# Side-chain choices in a minibinder against a Bacillus group-specific protein

The starting design was an 85-residue helical minibinder that laid its first and third helices against a group-specific protein from Bacillus.

Target sequence: MKHIKSTLPIQLFEKKYFNIVIAGRTMATIEVLCFDENKYAAQAKIIETNKEISTAVCNPSCFKTLDDALQEIVSLIDEEIKDNDWVKKTIVNTK

Starting binder: SQKAWKKRIKKNYKALKKFLKDLKKSGKASEELYEERKKDLEIFKKIYKKAEKSKSKKKDEVTDEEKSIAARILWNANITKMIFQ

Predicted complex (target, then binder):
Amino acid sequence: MKHIKSTLPIQLFEKKYFNIVIAGRTMATIEVLCFDENKYAAQAKIIETNKEISTAVCNPSCFKTLDDALQEIVSLIDEEIKDNDWVKKTIVNTK
Amino acid sequence: SQKAWKKRIKKNYKALKKFLKDLKKSGKASEELYEERKKDLEIFKKIYKKAEKSKSKKKDEVTDEEKSIAARILWNANITKMIFQ
């Protein structure tokens, strides 16, 4: 990674955004915050309900990789939407 | 409500208490920020205690709004820890 210089005592954080899409419908949005390439946390919003969810508190440490944070938030989203009518319909239709 | 959510909120409440204790010991956060995170813990505690006292699996007394508030508190703690670790 390039060193970014500033005359001020700034901190740079990276944000990554993801959509959860099932059969063409966006079911949730994800925001991942990254600091120092080794600290990750994620939050999500369920589109249909506007319900917000977050990965666990970073204690003792934050997730070390993007994939770990994504896996956690995706698992939480799965639990939130598994009984949704659109999701159920899609599962039936894919087989 | 949901069994999995109750287990998760209990784990997160314990983690939030530890987070706040560590934040205070570090001395790195301003008193204003520390007090904001302390207020967050008190709100989370009320939601957790409400969930703990829920007796009916068919009727979840913790609302979706309260669950969203709890999630925002977790997110704020994560941001704070990333900044001041």
């Amino acid at each position: 990674m390039k060193h970014i210089k500033s005359t001020l005592p700034i901190q740079l954080f990276e944000k990554k955004y993801f959509n959860i899409v099932i059969a063409g419908r966006t079911m949730a949005t994800i925001e991942v915050l990254c600091f120092d390439e080794n600290k990750y946390a994620a939050q999500a919003k369920i589109i249909e309900t506007n319900k917000e969810i977050s990965t666990a508190v970073c204690n003792p440490s934050c997730f070390k990789t993007l994939d770990d944070a994504l896996q956690e938030i995706v698992s939480l989203i799965d639990e939130e939407i598994k009984d949704n009518d659109w999701v159920k319909k899609t599962i039936v239709n894919t087989k | 409500s949901q069994k999995a959510w109750k287990k998760r909120i209990k784990k997160n409440y314990k983690a939030l208490k530890k987070f706040l204790k560590d934040l205070k010991k570090s001395g790195k956060a301003s008193e204003e920020l520390y007090e904001e995170r302390k207020k967050d813990l008190e709100i989370f505690k009320k939601i957790y205690k409400k969930a703990e006292k829920s007796k009916s699996k068919k009727k979840d007394e913790v609302t979706d709004e309260e669950k969203s508030i709890a999630a925002r508190i977790l997110w704020n703690a994560n941001i704070t820890k990333m900044i001041f670790q």

Helix 3 supplied most of the interface, running from the target's charged Lys51 and Glu52 to a hydrophobic patch around its Leu33, Phe35 and Ala41. Helix 1 leaned on the target loop containing Val57 and reached target Leu76. All structures were predicted, and each substitution's effect was inferred from those models rather than measured.

## The hydrophobic patch and neighboring loop

K81L+M82F ranked better than the starting design. Binder Leu81 stayed against target Cys58 but gave up lysine's backbone hydrogen bonds, while Phe82 covered much the same patch as methionine, trading target Phe13 for Cys58. A nonpolar pair plausibly suited this surface, though neither substitution was tested alone. The variant became the parent sequence, the base for further changes.

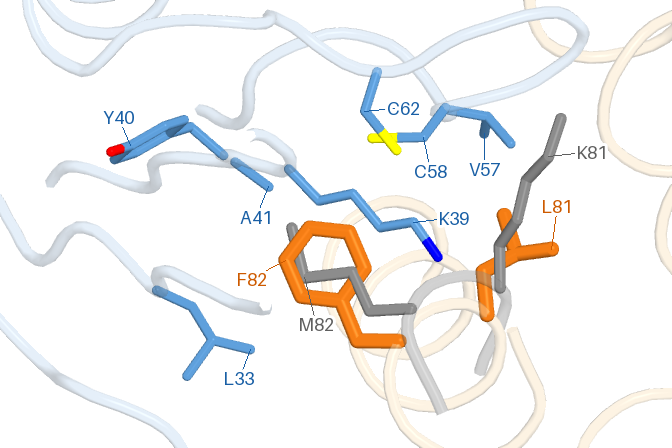
K81L+M82F near target Leu33, Ala41 and Cys58, with old side chains gray, new ones orange and target residues blue. These views use one predicted model apiece and draw its polar contacts as dashes; the discussion ignores those that don't recur across predictions.

N78Q was disfavored by the calculation. Binder Asn78 had hydrogen-bonded to the backbone of target Ala56 and Cys58. Glutamine, one methylene longer, lost both bonds in this background and touched only target Ala41.

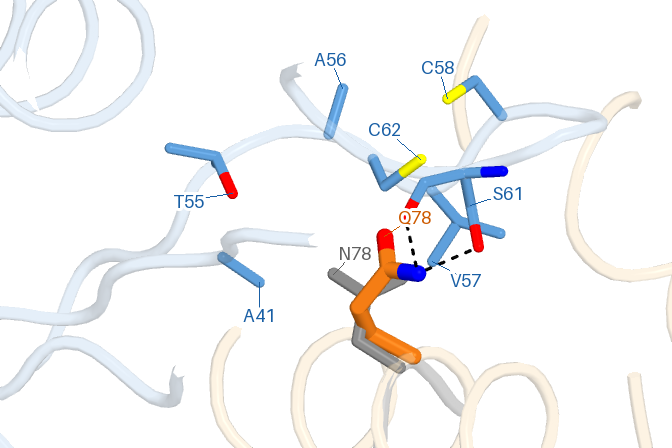
N78Q beside target Ala41, Ala56, Val57 and Cys58.

D64I+F82V ranked worse than the parent sequence. Binder Ile64 could not keep aspartate's salt bridge to target Lys51, and the small Val82 reached only target Phe13 and Phe35. Either loss could have been responsible.

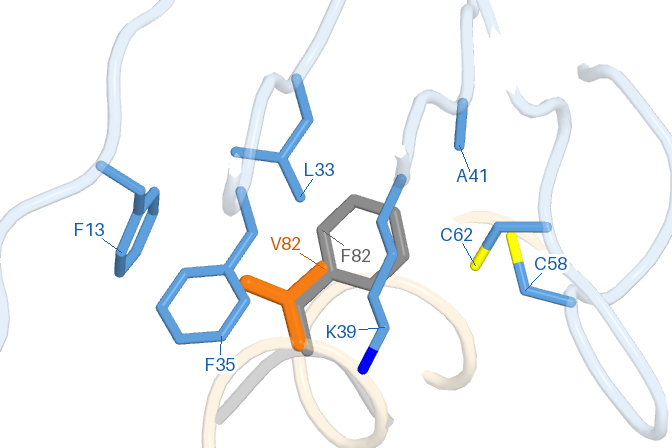
F82V among target Phe13, Leu33, Phe35 and Ala41.

## The charged strand and the helix 1 face

The calculation favored K67Q, which was carried forward. Binder Lys67 had sat close to target Lys51, positive against positive. Glutamine kept the packing and added a hydrogen bond, probably turning a repulsion into an attraction.

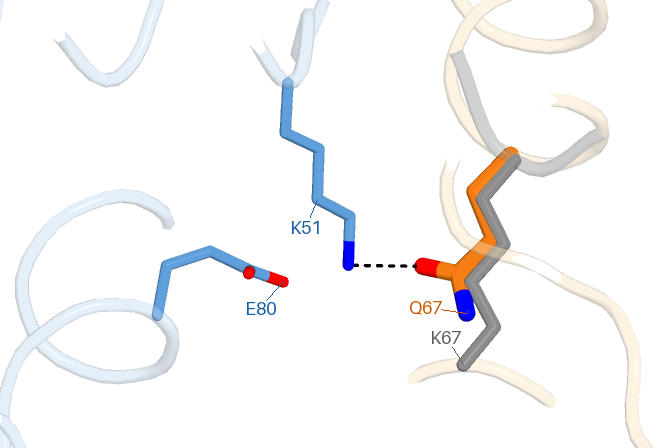
K67Q with target Lys51 and Glu80.

R8N+F19W ranked worse. Binder Arg8 had rested on target Leu76 and paired with Glu79, whereas the short, neutral asparagine only grazed Leu76. Binder Trp19 gained packing on target Asn59, but other contacts along that loop disappeared.

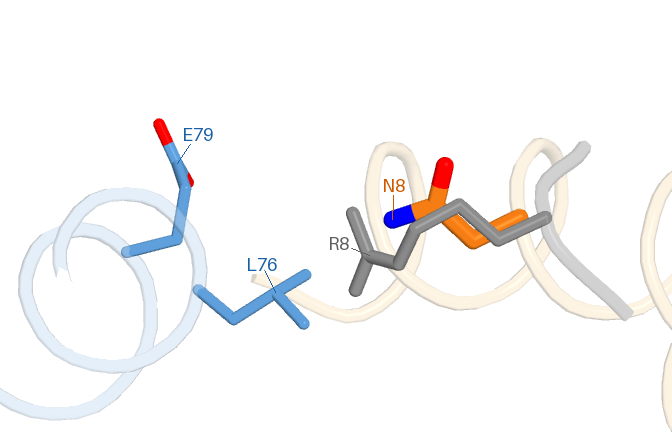
R8N facing target Leu76 and Glu79.

A15R+R72K left the ranking essentially unchanged and was not kept. Binder Arg15 added hydrogen bonds to the backbone of target Val57 and Asn59, and binder Lys72 preserved the salt bridge to target Glu52. The extra bonds brought no net predicted benefit in this pairing.

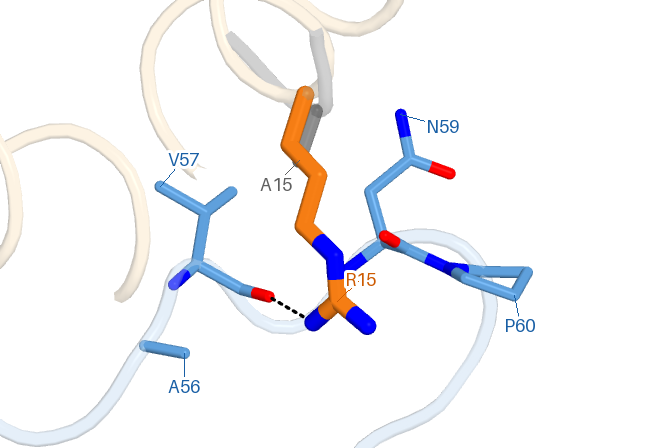
A15R alongside target Val57 and Asn59.

L74F+F82E was disfavored. Binder Phe74 touched the same target residues as leucine, Ser54 and Val57, but Glu82 retained only target Phe13 and Phe35. Putting a carboxylate on a hydrophobic patch was the likelier problem, since charged groups are costly to strip of water.

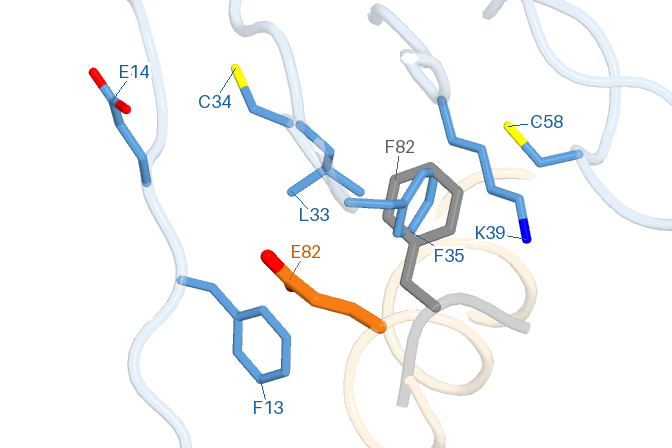
F82E near target Phe13, Leu33, Phe35 and Lys39.

R72Y ranked far worse. Binder Arg72 had packed against target Glu52 and formed a salt bridge with it, while tyrosine found no stable partner. Together with the tolerated lysine variant, this suggested a need for a long, positively charged side chain.

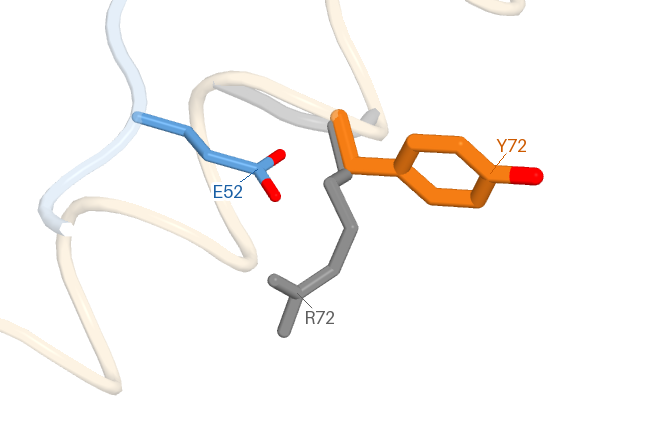
R72Y opposite target Glu52.

F19Q+S68R was strongly disfavored by the calculation. Binder position 19 remained marginal to the interface, while Arg68 lost serine's hydrogen bond to the backbone of target Glu52 and formed no salt bridge in return. A small hydroxyl may have fitted better, although helix 1 also shed contacts.

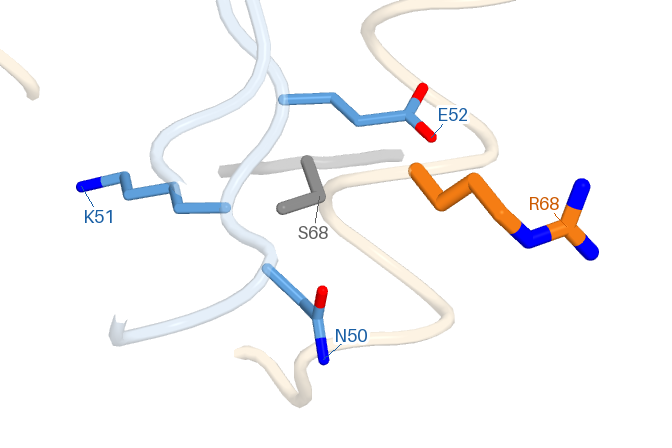
S68R beside target Asn50, Lys51 and Glu52.

## Around the target's Val57 loop

A15G+I83K ranked better and became the parent sequence. Both positions lost contact: binder Gly15 only brushed target Val57 and Asn59, and Lys83 only brushed target Phe13. Elsewhere, binder Lys18, Phe19 and Leu81 gained packing on target Pro60, Val57 and Phe35, respectively. The benefit may have come from the interface resettling, and could not be assigned to either substitution.

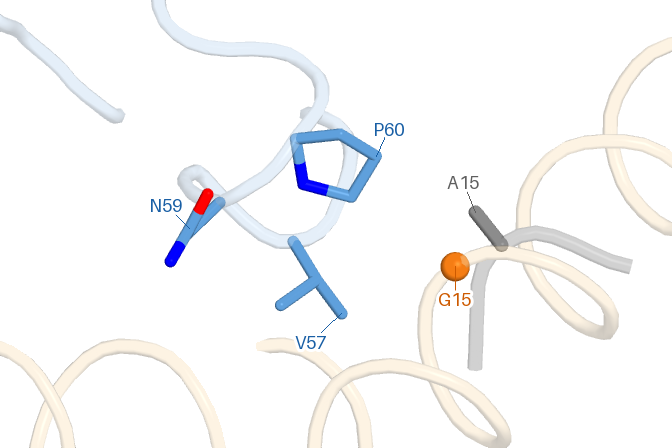
A15G next to target Val57, Asn59 and Pro60.

N78Q, repeated on this new parent sequence, ranked worse. Binder Gln78 held the backbone hydrogen bond to target Cys58 but missed the one to Ala56. The packing just gained by binder Lys18, Phe19 and Leu81 also vanished, apparently outweighing broader contact by Phe82.

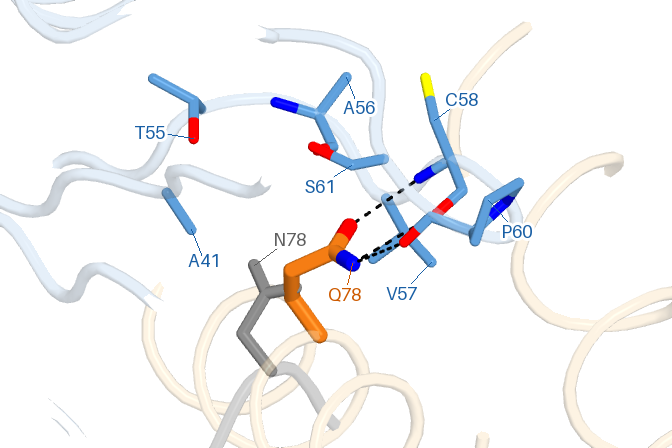
N78Q with target Ala41, Ala56, Cys58 and Pro60.

The calculation strongly disfavored R8W+N78Y. Binder Trp8 left target Leu76, while Tyr78 reached toward target Leu33 and bonded to the backbone of Tyr40, abandoning the hydrogen bonds to the loop. The ring's wider packing seemingly could not make up for those losses.

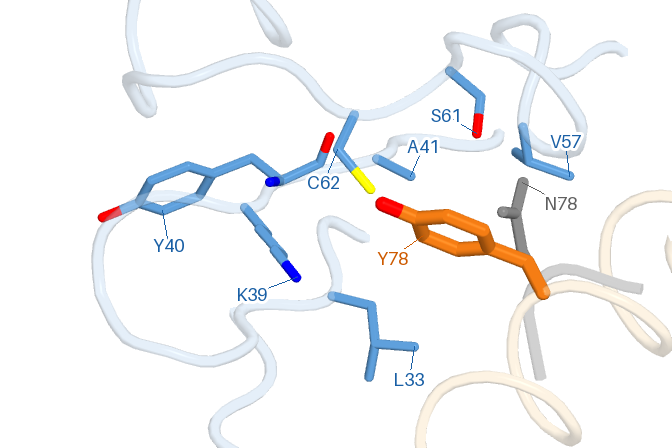
N78Y among target Leu33, Tyr40, Ala41 and Val57.

I79A+L81I ranked worse. Binder Ala79 scarcely reached target Leu33, which isoleucine had covered, and Ile81 kept target Cys58 but lost Phe35 and Asn59. Shortening one side chain and moving the branch point of the other probably loosened the packing.

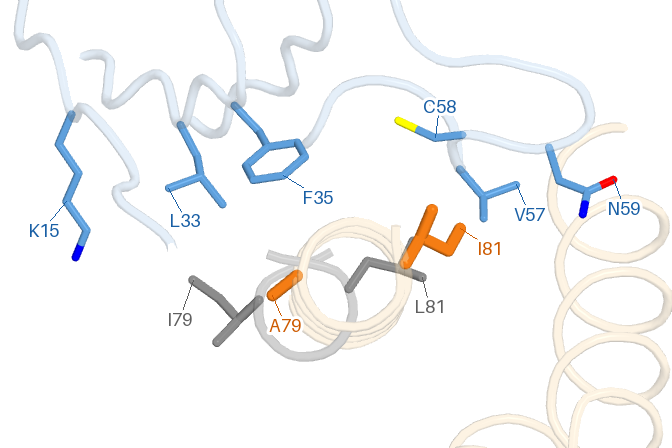
I79A+L81I near target Leu33, Phe35, Cys58 and Asn59.

## The ends of the binder and the middle of helix 3

F82W+Q85H ranked about level with the parent sequence, which was retained. Binder Trp82 added contact with target Glu14 and a hydrogen bond to the Cys34 backbone. Binder His85 bonded to the backbone of target Phe35 in place of bonds to Gln11 and Asp36. The patch appeared to accommodate a larger aromatic ring.

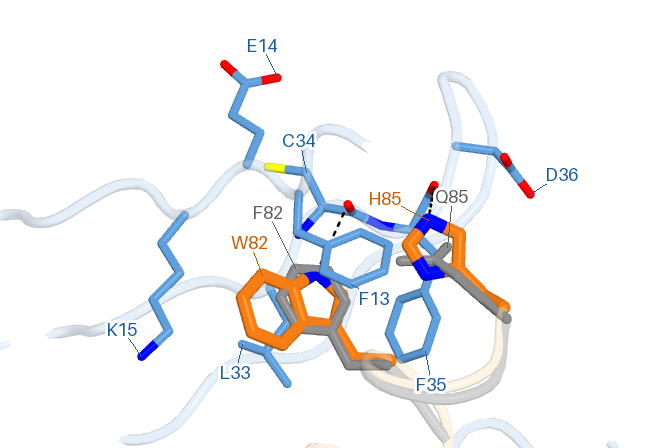
F82W+Q85H with target Phe13, Cys34, Phe35 and Asp36.

R8L+K11Q ranked far worse. Binder Leu8 lost arginine's contact with target Leu76, while position 11 had no consistent target partner before or after. Several binder contacts with the target's Val57 loop went too. Every variant replacing Arg8 had been disfavored, which hinted at its importance, but each carried a second substitution.

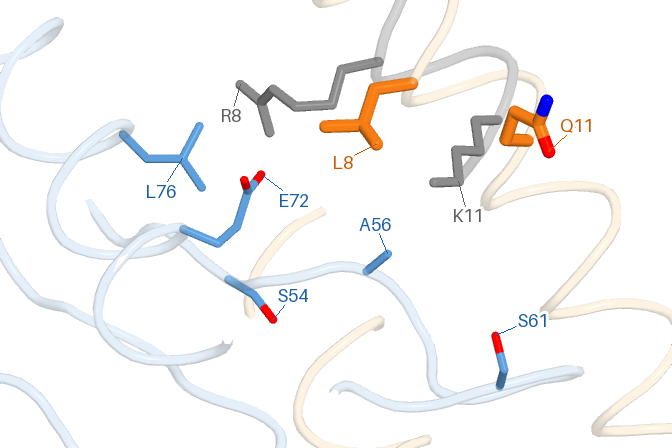
R8L+K11Q with target Ala56, Glu72 and Leu76.

W5Y+N78Q was favored by the calculation, and both substitutions were kept. Binder Gln78 now hydrogen-bonded to the backbone of target Pro60 as well as Cys58, and binder Arg72 gained packing on target Glu52. Because N78Q alone had ranked worse on the same parent sequence, W5Y made the difference between those variants. Position 5 had no lasting target contact with either ring, so the contacts did not explain how, and W5Y was never tested alone.

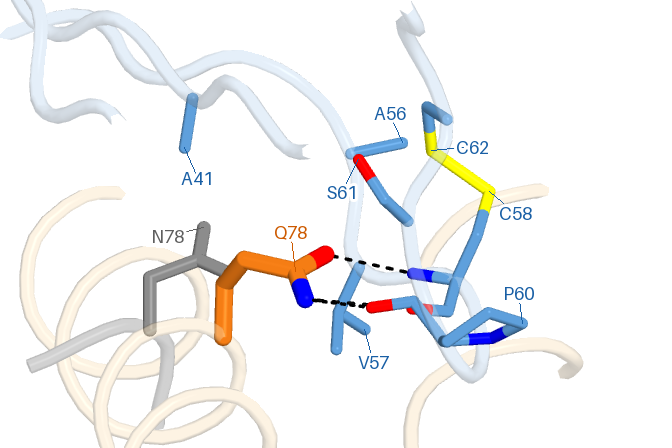
N78Q beside target Ala41, Val57, Cys58 and Pro60.

W75H ranked far worse. Binder Trp75 had spread across target Leu33, Ala41, Ala42 and Gln43. Histidine gained hydrogen bonds to target Gln43 and Ser54 but lost Leu33 and Ala42, suggesting that broad nonpolar coverage of these strands mattered more than added polar bonds.

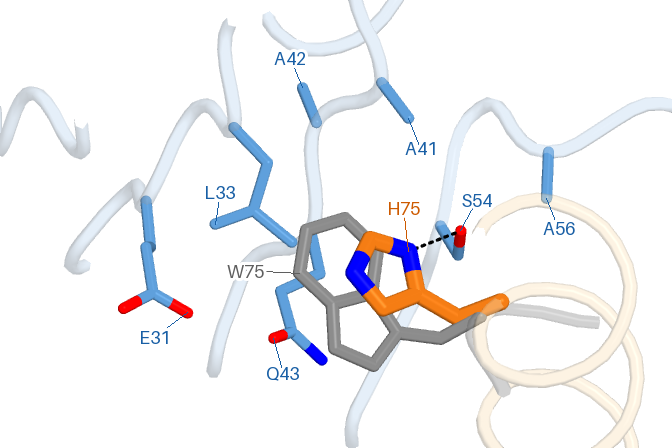
W75H with target Leu33, Ala41, Gln43 and Ser54.

N12R+F19L was strongly disfavored. Binder Arg12 gained a salt bridge to target Glu72 and a hydrogen bond to the Ser54 backbone, but binder Leu19 lost phenylalanine's contact with target Val57. Binder Ala77 also left Val57, and Gln78 lost its bond to target Pro60, so a loosened hold on the loop may have outweighed the gains.

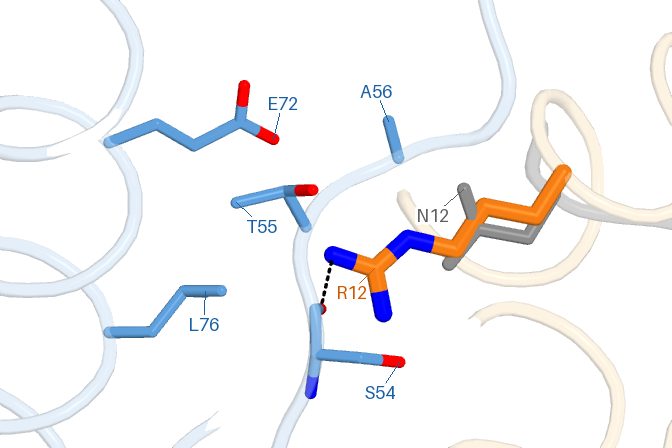
N12R near target Ser54, Ala56 and Glu72.

## The whole interface

The best design combined W5Y+A15G+K67Q+N78Q+K81L+M82F+I83K. It ranked far better than the start, and its interface was predicted with confidence.

Final binder: SQKAYKKRIKKNYKGLKKFLKDLKKSGKASEELYEERKKDLEIFKKIYKKAEKSKSKKKDEVTDEEQSIAARILWNAQITLFKFQ

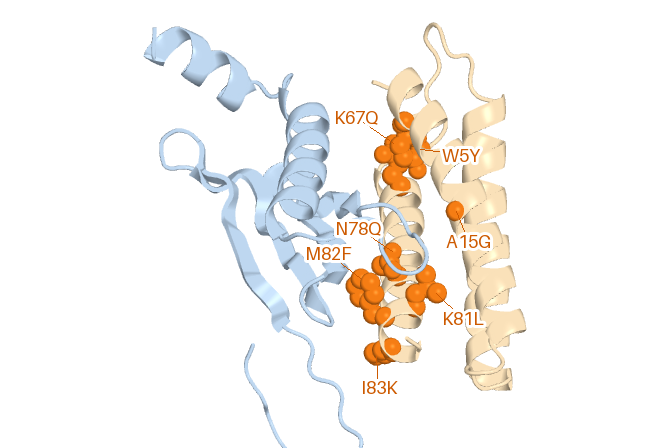
The final complex, with the target pale blue, the binder pale orange and side chains that differ from the start as orange spheres.

On the target's hydrophobic patch, the predictions favored large aromatics at binder positions 75 and 82, supported by Ile79 and Leu81. Along target Lys51 and Glu52, they favored a binder with a neutral hydrogen-bonding residue at 67 and a positive charge at 72, probably alongside an acid at 64 and a small hydroxyl at 68. The backbone of the target's Val57 loop was best met by an amide at binder position 78, whose preferred length depended on the surrounding sequence. Binder Arg8 and Phe19 seemed worth keeping, though only paired substitutions tested them.

The predictions argued against small or charged residues at binder position 82, histidine at 75, lysine at 67, and uncharged tyrosine at 72. They also cautioned against adding hydrogen bonds or salt bridges at the expense of existing packing.